Scientist: The target is the Gp37 protein from Eubacteriales: MTFNELQKLLMNETKELLKNMTFLDSNGRDTEILGYPQAADFNGLPGQDLLLQGKEVILPYFLVRLDRVEYRKKDADDKNLGSVVLEINICRCQKDGFYLLTAAIERITHRFLTDPFLQSFWCERAINISFPKKVTPSYFTGEIEMFWNMPELESGGIL

The starting minibinder is: GEFVRRNVARRLSSLADRLEEIAGSREAADELRRLAEAIARVRSREEFEEVRDEIYDLFRDVWKRLEPSGEDAFMDLYRELADLFARYA

Here is the predicted structure of the unmutated complex.
């Protein structure tokens, strides 16, 4: 069991949850929303570096960011707990893009509020949604903060 | 190896008893017992992962029908399942 496994599972599940939504690129063409682990990668460059260099980021996309891991002792109620942030970015050029953003967030939160399990991991019932107060000219952004319970860090020879 | 698979299967059968108590479902418990026997017989990582995924799917199906009063006990059971797979797999 690793935190990277959780990130991969969340990448896959988020992609499935969003695959039937209509996303448009900056040219108004149907596109799939792309997911990245930790930071967006546009031709080998993180999206933040591209913005600092004045280069175009590719929209829409989402990130599965690992934020914090806490390994706890085996006391009662103690858990290995990891915080994860799903960051969703929608092109402002898309008509009703903010409503698309909130619809995507609702799909994801509904999935985990009603079914908190993802294989060996399960999330706490508290899910925090936030939107940046500072408006960017190119995209709408929303963040979903989740807290994931992790199994014990051991391995054995099943085979 | 075979010792580990037998141990995991035995532990899964014990979890089935608790699942029946928590969920009131003999059908779910019997399905977990069947899957526990399948774990003892896996021959590859792929076969193991298929059975493991079926076990997680079973637990998720039970969760969807679970009365709120059983949720805390179910979460404890799910943690034990996840720890079992992490420890021995």
């Amino acid at each position: 069991m690793t935190f990277n496994e959780l990130q991969k599972l969340l990448m896959n599940e988020t992609k499935e949850l969003l695959k039937n939504m209509t996303f448009l690129d900056s040219n108004g063409r149907d596109t799939e929303i792309l997911g990245y682990p930790q930071a967006a990668d546009f031709n080998g460059l993180p999206g933040q570096d591209l913005l600092l260099q004045g280069k175009e980021v590719i929209l829409p996309y989402f990130l599965v960011r690992l934020d914090r891991v806490e390994y706890r002792k085996k006391d009662a109620d103690d858990k290995n707990l990891g915080s994860v942030v799903l960051e969703i970015n929608i092109c402002r050029c898309q008509k009703d893009g903010f409503y698309l953003l909130t619809a995507a967030i609702e799909r994801i939160t509904h999935r985990f509020l009603t079914d908190p399990f993802l294989q060996s991991f399960w999330c706490e019932r508290a899910i925090n949604i936030s939107f940046p107060k500072k408006v960017t000219p190119s995209y709408f952004t929303g963040e979903i903060e989740m807290f994931w319970n992790m199994p014990e860090l051991e391995s054995g020879g099943i085979l | 190896g075979e010792f580990v698979r037998r141990n995991v299967a035995r532990r899964l059968s014990s979890l089935a008893d608790r699942l029946e108590e928590i969920a009131g479902s003999r059908e779910a418990a019997d399905e977990l017992r069947r899957l526990a026997e399948a774990i003892a017989r896996v021959r590859s990582r792929e076969e193991f992962e298929e059975v493991r995924d079926e076990i997680y799917d079973l637990f998720r199906d039970v969760w969807k029908r679970l009365e709120p009063s059983g949720e805390d006990a179910f979460m404890d059971l799910y943690r034990e399942l996840a720890d079992l797979f992490a420890r021995y797999a």

Colleague: All the structures and outcomes here are model predictions, untested by experiment.

Scientist: What happens with glycine in place of the binder's Val42 and tryptophan in place of its Arg60?

Colleague: Val42 grazes the target's Leu159, while Arg60 forms a salt bridge with target Asp115 and rests on Phe117, near Arg111. Predicted binding is far weaker, with no reliable pose. Losing the salt bridge may matter, though the glycine could contribute. The starting design remains the parent.

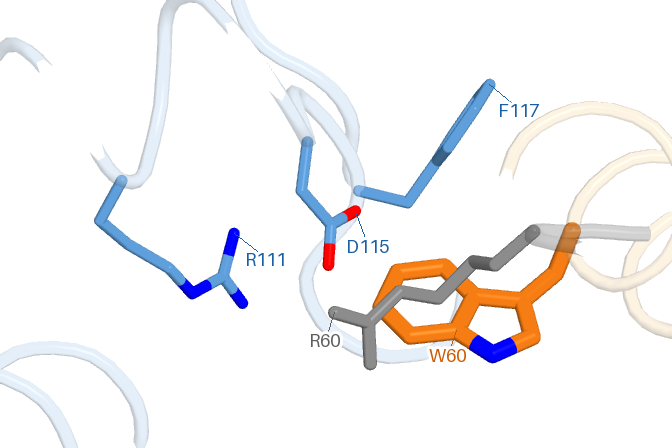
Tryptophan in place of Arg60 near target Arg111, Asp115 and Phe117, with the old side chain gray, the new one orange and target residues blue. These views use one predicted model apiece and draw its polar contacts as dashes; the description keeps to bonds found in a majority of the models.

Scientist: And phenylalanine in place of Tyr56, which lies against the target's Gln119 and Ser120?

Colleague: That is a better predicted binder and becomes the parent. The ring keeps both contacts, so the hydroxyl seems dispensable, perhaps costing more to bury than it returns.

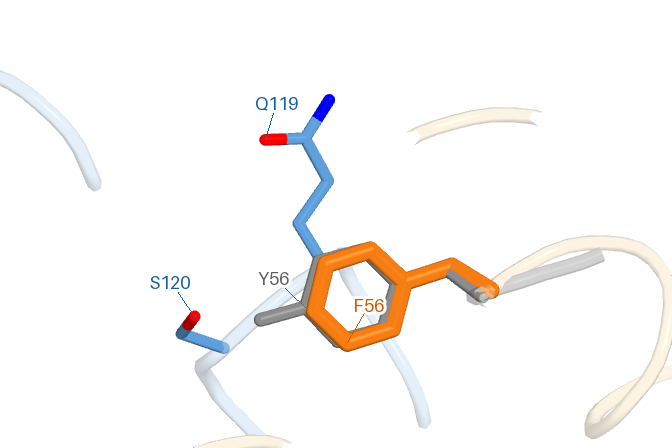
Phenylalanine in place of Tyr56, beside target Gln119 and Ser120.

Scientist: What about isoleucine in place of Met75 and histidine in place of Tyr78?

Colleague: Both old residues touch the target's Phe117. Met75 also meets Trp122, and Tyr78 hydrogen-bonds to the Gln119 backbone. Predicted binding is about the same, so the parent stays. The replacements preserve those contacts and His78 adds target Ser120, while gains and losses elsewhere may cancel.

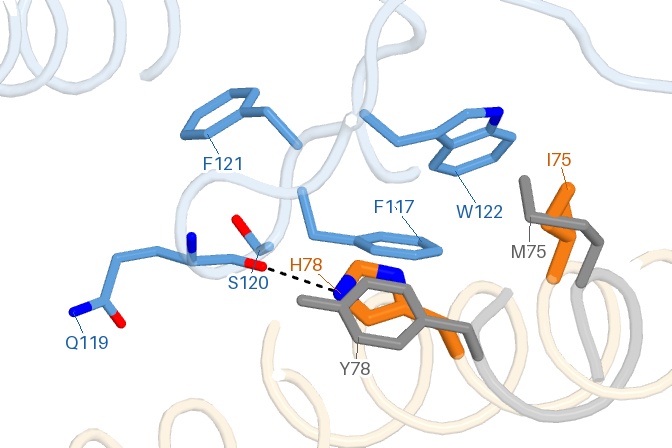
Isoleucine in place of Met75 and histidine in place of Tyr78, with target Phe117, Gln119, Ser120 and Trp122.

Scientist: Suppose we put lysine in place of Arg5 and isoleucine in place of Ser44?

Colleague: Arg5 rests on the target's Ile158 and hydrogen-bonds to its backbone; Ser44 brushes Leu159. Predicted binding hardly changes, and neither edit is kept. Neither new residue holds a steady contact, suggesting that Arg5's grip is expendable.

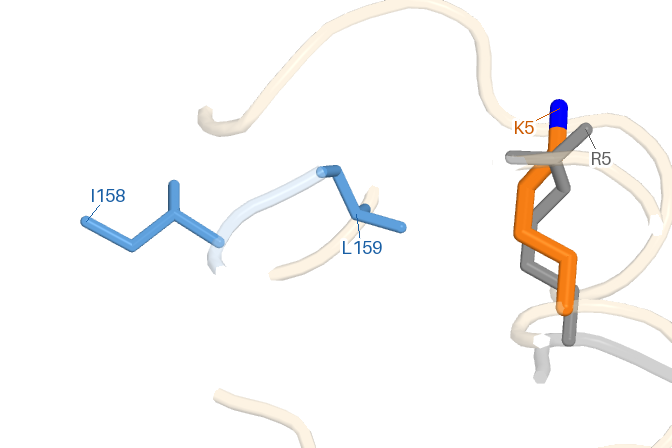
Lysine in place of Arg5, near target Ile158 and Leu159.

Scientist: How about leucine in place of Val4 and lysine in place of Arg60?

Colleague: Val4 sits against the target's Gly157 and Ile158, and Arg60 against Asp115 and Phe117. This is a poorer predicted binder, so both edits are dropped. Leu4 loses Ile158, while Lys60 keeps the salt bridge but loses the packing. Arginine's broad, flat end may offer more than charge, though either edit could be responsible.

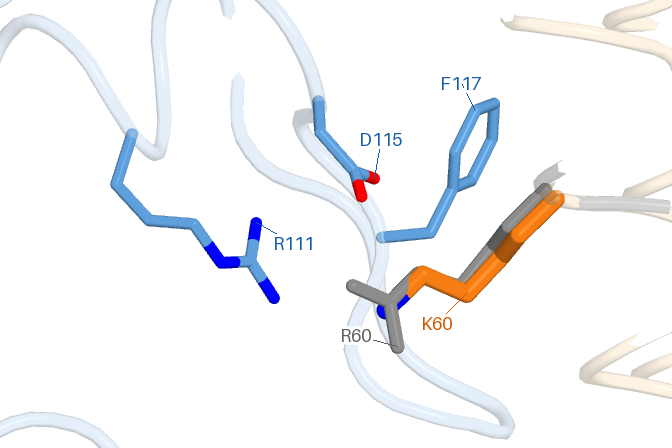
Lysine in place of Arg60, with target Arg111, Asp115 and Phe117.

Scientist: Ser44 only skims the target's Leu159. What does phenylalanine in its place do?

Colleague: Predicted binding is essentially unchanged, and so is the parent. The ring finds no lasting target contact, so this loop position seems peripheral.

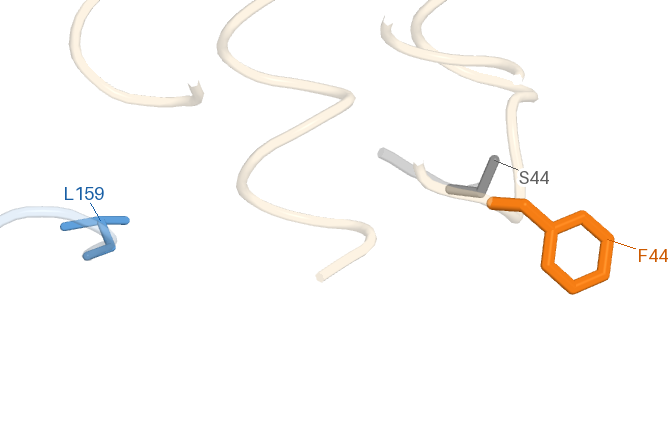
Phenylalanine in place of Ser44, near target Leu159.

Scientist: And glutamine in place of Val4, against the target's Gly157 and Ile158?

Colleague: It is a comparable predicted binder and is not carried forward. Gln4 only grazes those residues, so close packing here seems optional. That points, tentatively, to Lys60 as the cause of the earlier decline.

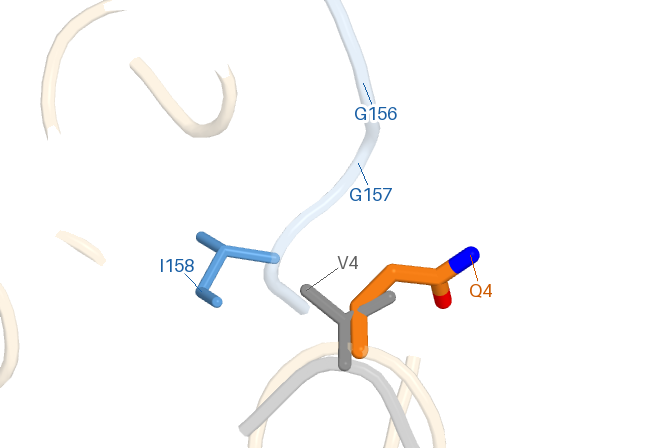
Glutamine in place of Val4, beside target Gly157 and Ile158.

Scientist: What comes of alanine in place of Phe56 and leucine in place of Ala82?

Colleague: Both old residues touch the target's Ser120, and Phe56 also covers Gln119. The design is a much poorer predicted binder, with no dependable pose, and is discarded. Removing the ring could leave a hollow, or leucine could crowd Ser120; the two can't be separated.

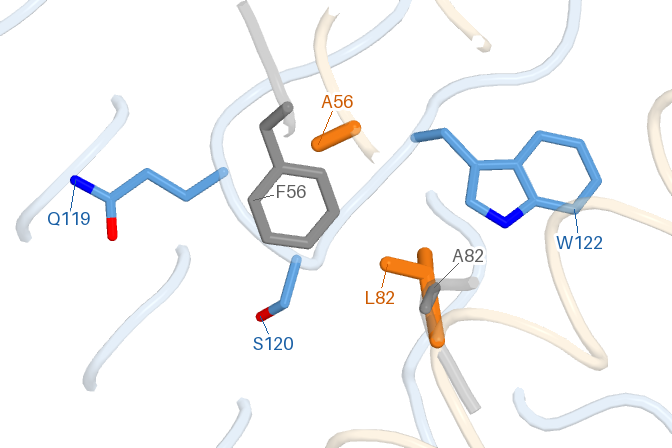
Alanine in place of Phe56 and leucine in place of Ala82, with target Gln119, Ser120 and Trp122.

Scientist: What about phenylalanine in place of Arg43 and asparagine in place of Asp83?

Colleague: Arg43 brushes the target's Leu159, and Asp83 forms a salt bridge with target Lys79. Predicted binding is stronger, making this the parent. Phe43 has no steady contact, but Asn83 lies against target Glu152 and hydrogen-bonds to its backbone. A neutral amide plausibly suits that acidic neighbor, although the edit isn't isolated.

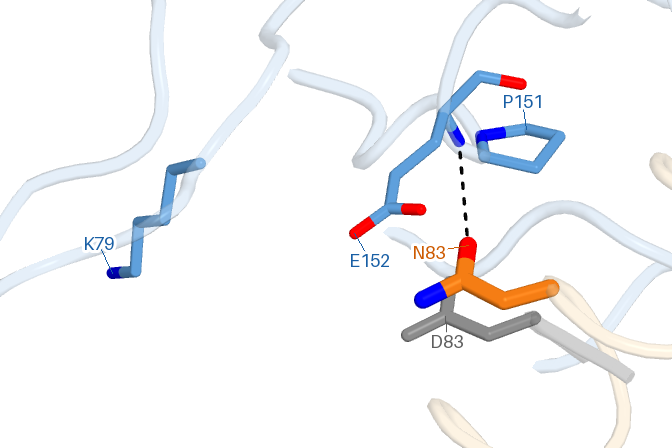
Asparagine in place of Asp83, with target Lys79, Pro151 and Glu152.

Scientist: And serine in place of Asp53, with glutamine in place of the binder's Arg79?

Colleague: Asp53 hydrogen-bonds to the target's Gln119, and Arg79 leans on Trp122. The pair gives a better predicted binder, and both carry forward. Ser53 only skims Gln119, while Gln79 hydrogen-bonds to Trp122 and the backbone of target Met150. Those bonds may explain the gain, though serine could share the credit.

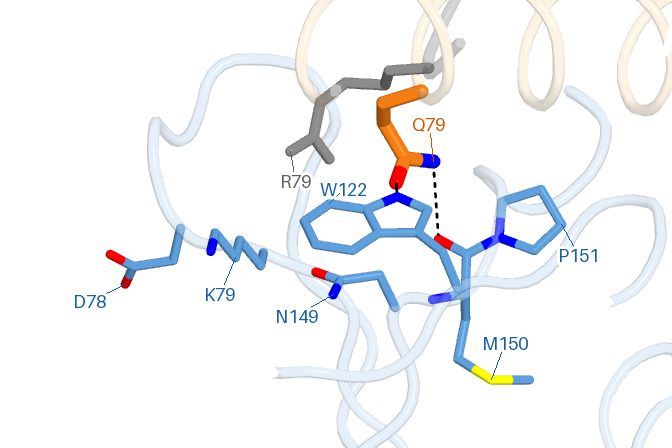
Glutamine in place of binder Arg79, with target Lys79, Trp122 and Met150.

Scientist: Phe74 sits against the target's Phe117. What happens with asparagine in its place?

Colleague: Predicted binding is far weaker, and no convincing pose emerges. A small polar amide probably cannot replace the hydrophobic contact between the rings. Phe74 stays.

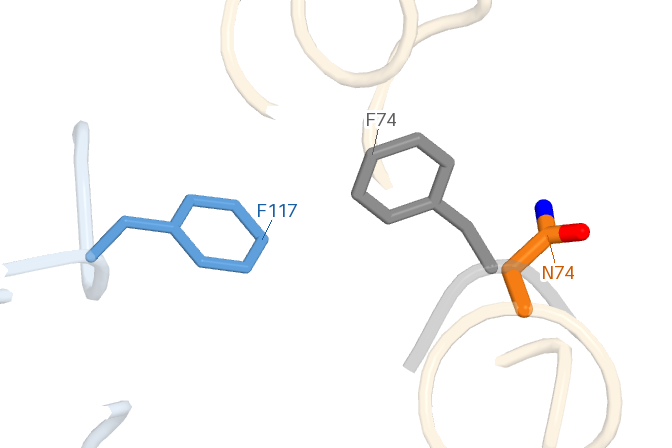
Asparagine in place of Phe74, beside target Phe117.

Scientist: How about phenylalanine in place of Tyr78 and glutamate in place of Asn83?

Colleague: Tyr78 touches the target's Phe117 and Trp122 and hydrogen-bonds to the Gln119 backbone; Asn83 bonds to Glu152. This is a far poorer predicted binder, so the parent stands. Phe78 still packs but cannot make that hydrogen bond, and Glu83 loses contact, perhaps repelled by Glu152. Either loss could matter.

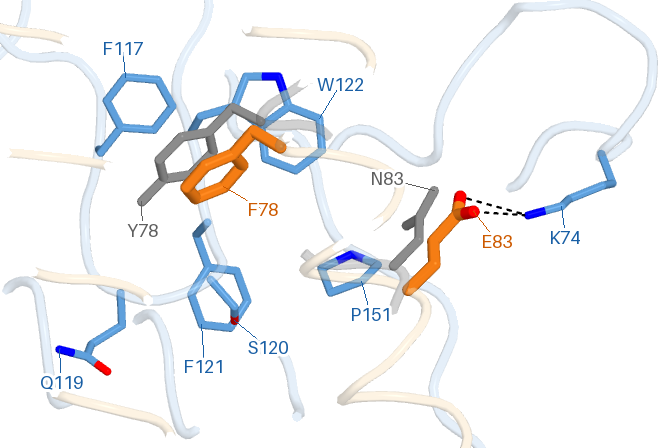
Phenylalanine in place of Tyr78 and glutamate in place of Asn83, with target Phe117, Gln119, Trp122 and Pro151.

Scientist: Suppose we put asparagine in place of Ser53 and valine in place of Phe74?

Colleague: Ser53 grazes the target's Gln119, and Phe74 meets Phe117. Predicted binding is much weaker, and neither edit survives. Asn53 grazes Gln119 just as serine does, but Val74 loses Phe117. Together with the Asn74 result, this suggests the position needs reach as well as hydrophobicity.

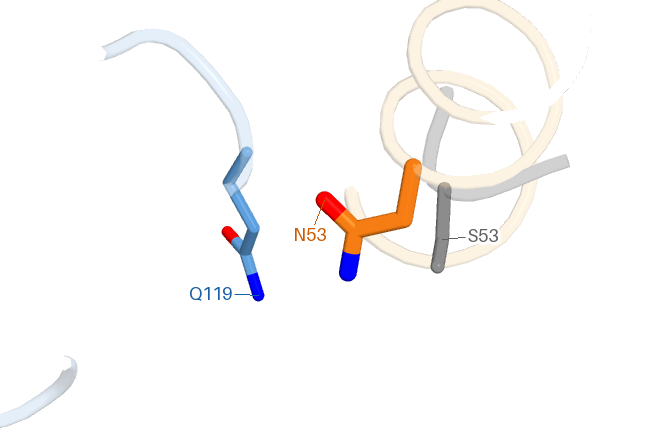
Asparagine in place of Ser53, near target Gln119.

Scientist: What about tyrosine in place of Glu71 and isoleucine in place of Gln79?

Colleague: Glu71 forms a salt bridge with the target's Arg125, and Gln79 bonds to Trp122 and Met150. The result is a poorer predicted binder, and the parent is retained. The pose shifts, Tyr71 has no steady partner, and Ile79 merely rests on Trp122. The lost polar interactions probably account for it, in unknown proportions.

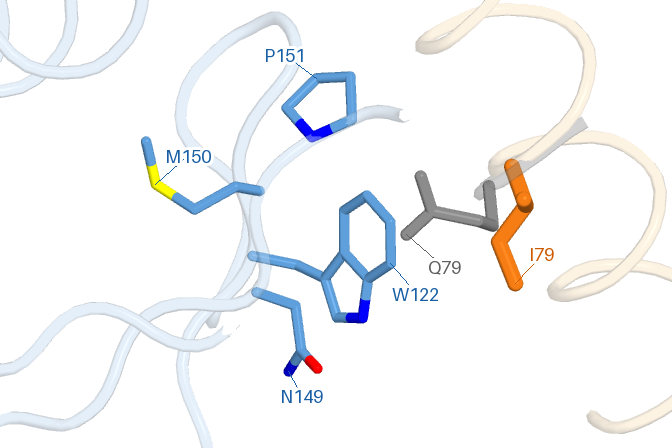
Isoleucine in place of Gln79, with target Trp122 and Met150.

Scientist: And valine in place of Lys64, with histidine in place of Arg87?

Colleague: Lys64 lightly touches the target's Asp115, and Arg87 forms a salt bridge with Glu152. Predicted binding is far weaker, so both are set aside. The binder shifts, leaving Val64 without steady contact and His87 just brushing target Leu159. Removing positive charges near acidic target residues is a plausible cause.

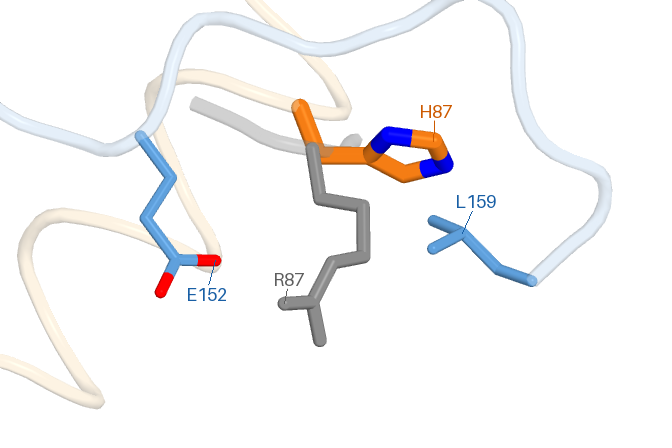
Histidine in place of Arg87, with target Glu152 and Leu159.

Scientist: What do isoleucine in place of Met75 and histidine in place of Tyr78 do in this parent?

Colleague: Both old residues touch the target's Phe117 and Trp122, and Tyr78 bonds to the Gln119 backbone. Here predicted binding is stronger, and the design becomes the parent. Ile75 keeps both rings, while His78 keeps Phe117 and the hydrogen bond, trading Trp122 for Ser120. Binder Gly1, Val4 and Arg5 also regain contacts with target Gly157 and Ile158. This pair made no difference earlier, so its value seems to depend on the intervening edits, though the contacts don't show how.

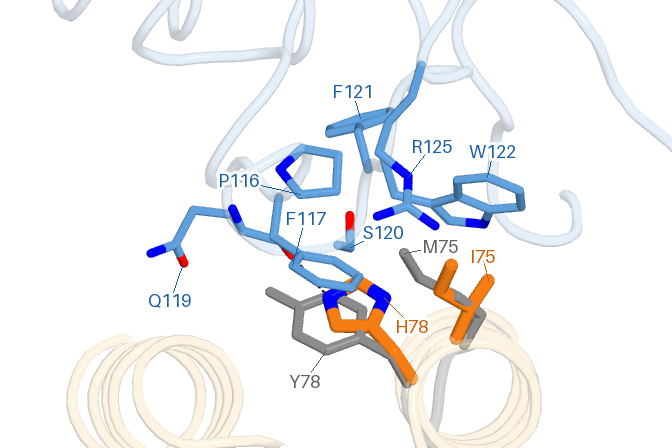
Isoleucine in place of Met75 and histidine in place of Tyr78, with target Phe117, Gln119, Ser120 and Trp122.

Scientist: How about leucine in place of Ser13 and arginine in place of Phe43?

Colleague: Ser13 has no stable target contact, and Phe43 skims the target's Leu159. Predicted binding is about level, so the parent stays. Leu13 finds no partner, and Arg43 likewise skims Leu159. Since restoring arginine changes little, Asn83 probably drove the earlier gain.

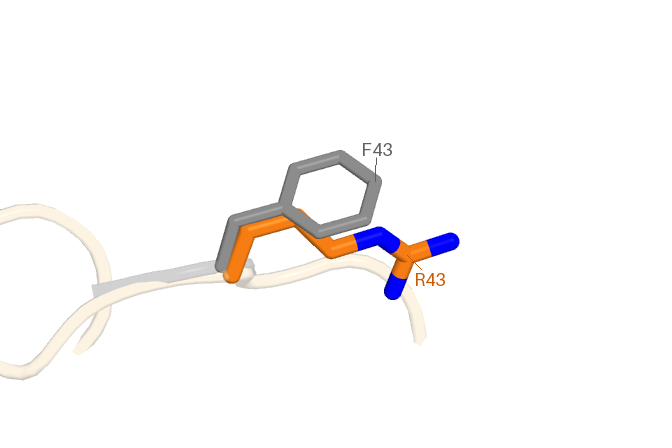
Arginine in place of Phe43, with no target residue close enough to draw.

Scientist: Which design is best overall?

Colleague: The one with Phe43, Ser53, Phe56, Ile75, His78, Gln79 and Asn83. It is a far better predicted binder than the start, with a confidently modelled interface: GEFVRRNVARRLSSLADRLEEIAGSREAADELRRLAEAIARVFSREEFEEVRSEIFDLFRDVWKRLEPSGEDAFIDLHQELANLFARYA

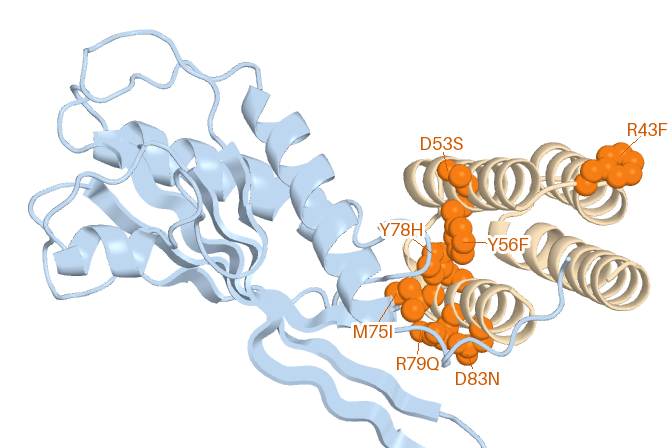
The whole final complex, with the target pale blue, the binder pale orange and side chains that differ from the start as orange spheres.

Scientist: So what does this target want from a binder?

Colleague: The predictions favor surrounding the target's Phe117 with binder Phe74, Trp63, Arg60 and a hydrophobic residue at 75. They also favor phenylalanine at 56 against target Gln119 and Ser120, and a ring at 78 that can hydrogen-bond to the Gln119 backbone. Neutral amides at 79 and 83 appear to suit target Trp122 and Glu152.

With less certainty, because the edits come in pairs, they favor keeping Ala82 small and retaining charges at binder positions 60, 64, 71 and 87. Positions 13, 43 and 44 seem tolerant. Above all, the predictions argue against shrinking Phe74, and more tentatively against shrinking Phe56, removing the hydrogen-bonding group at 78 or placing an acid at 83.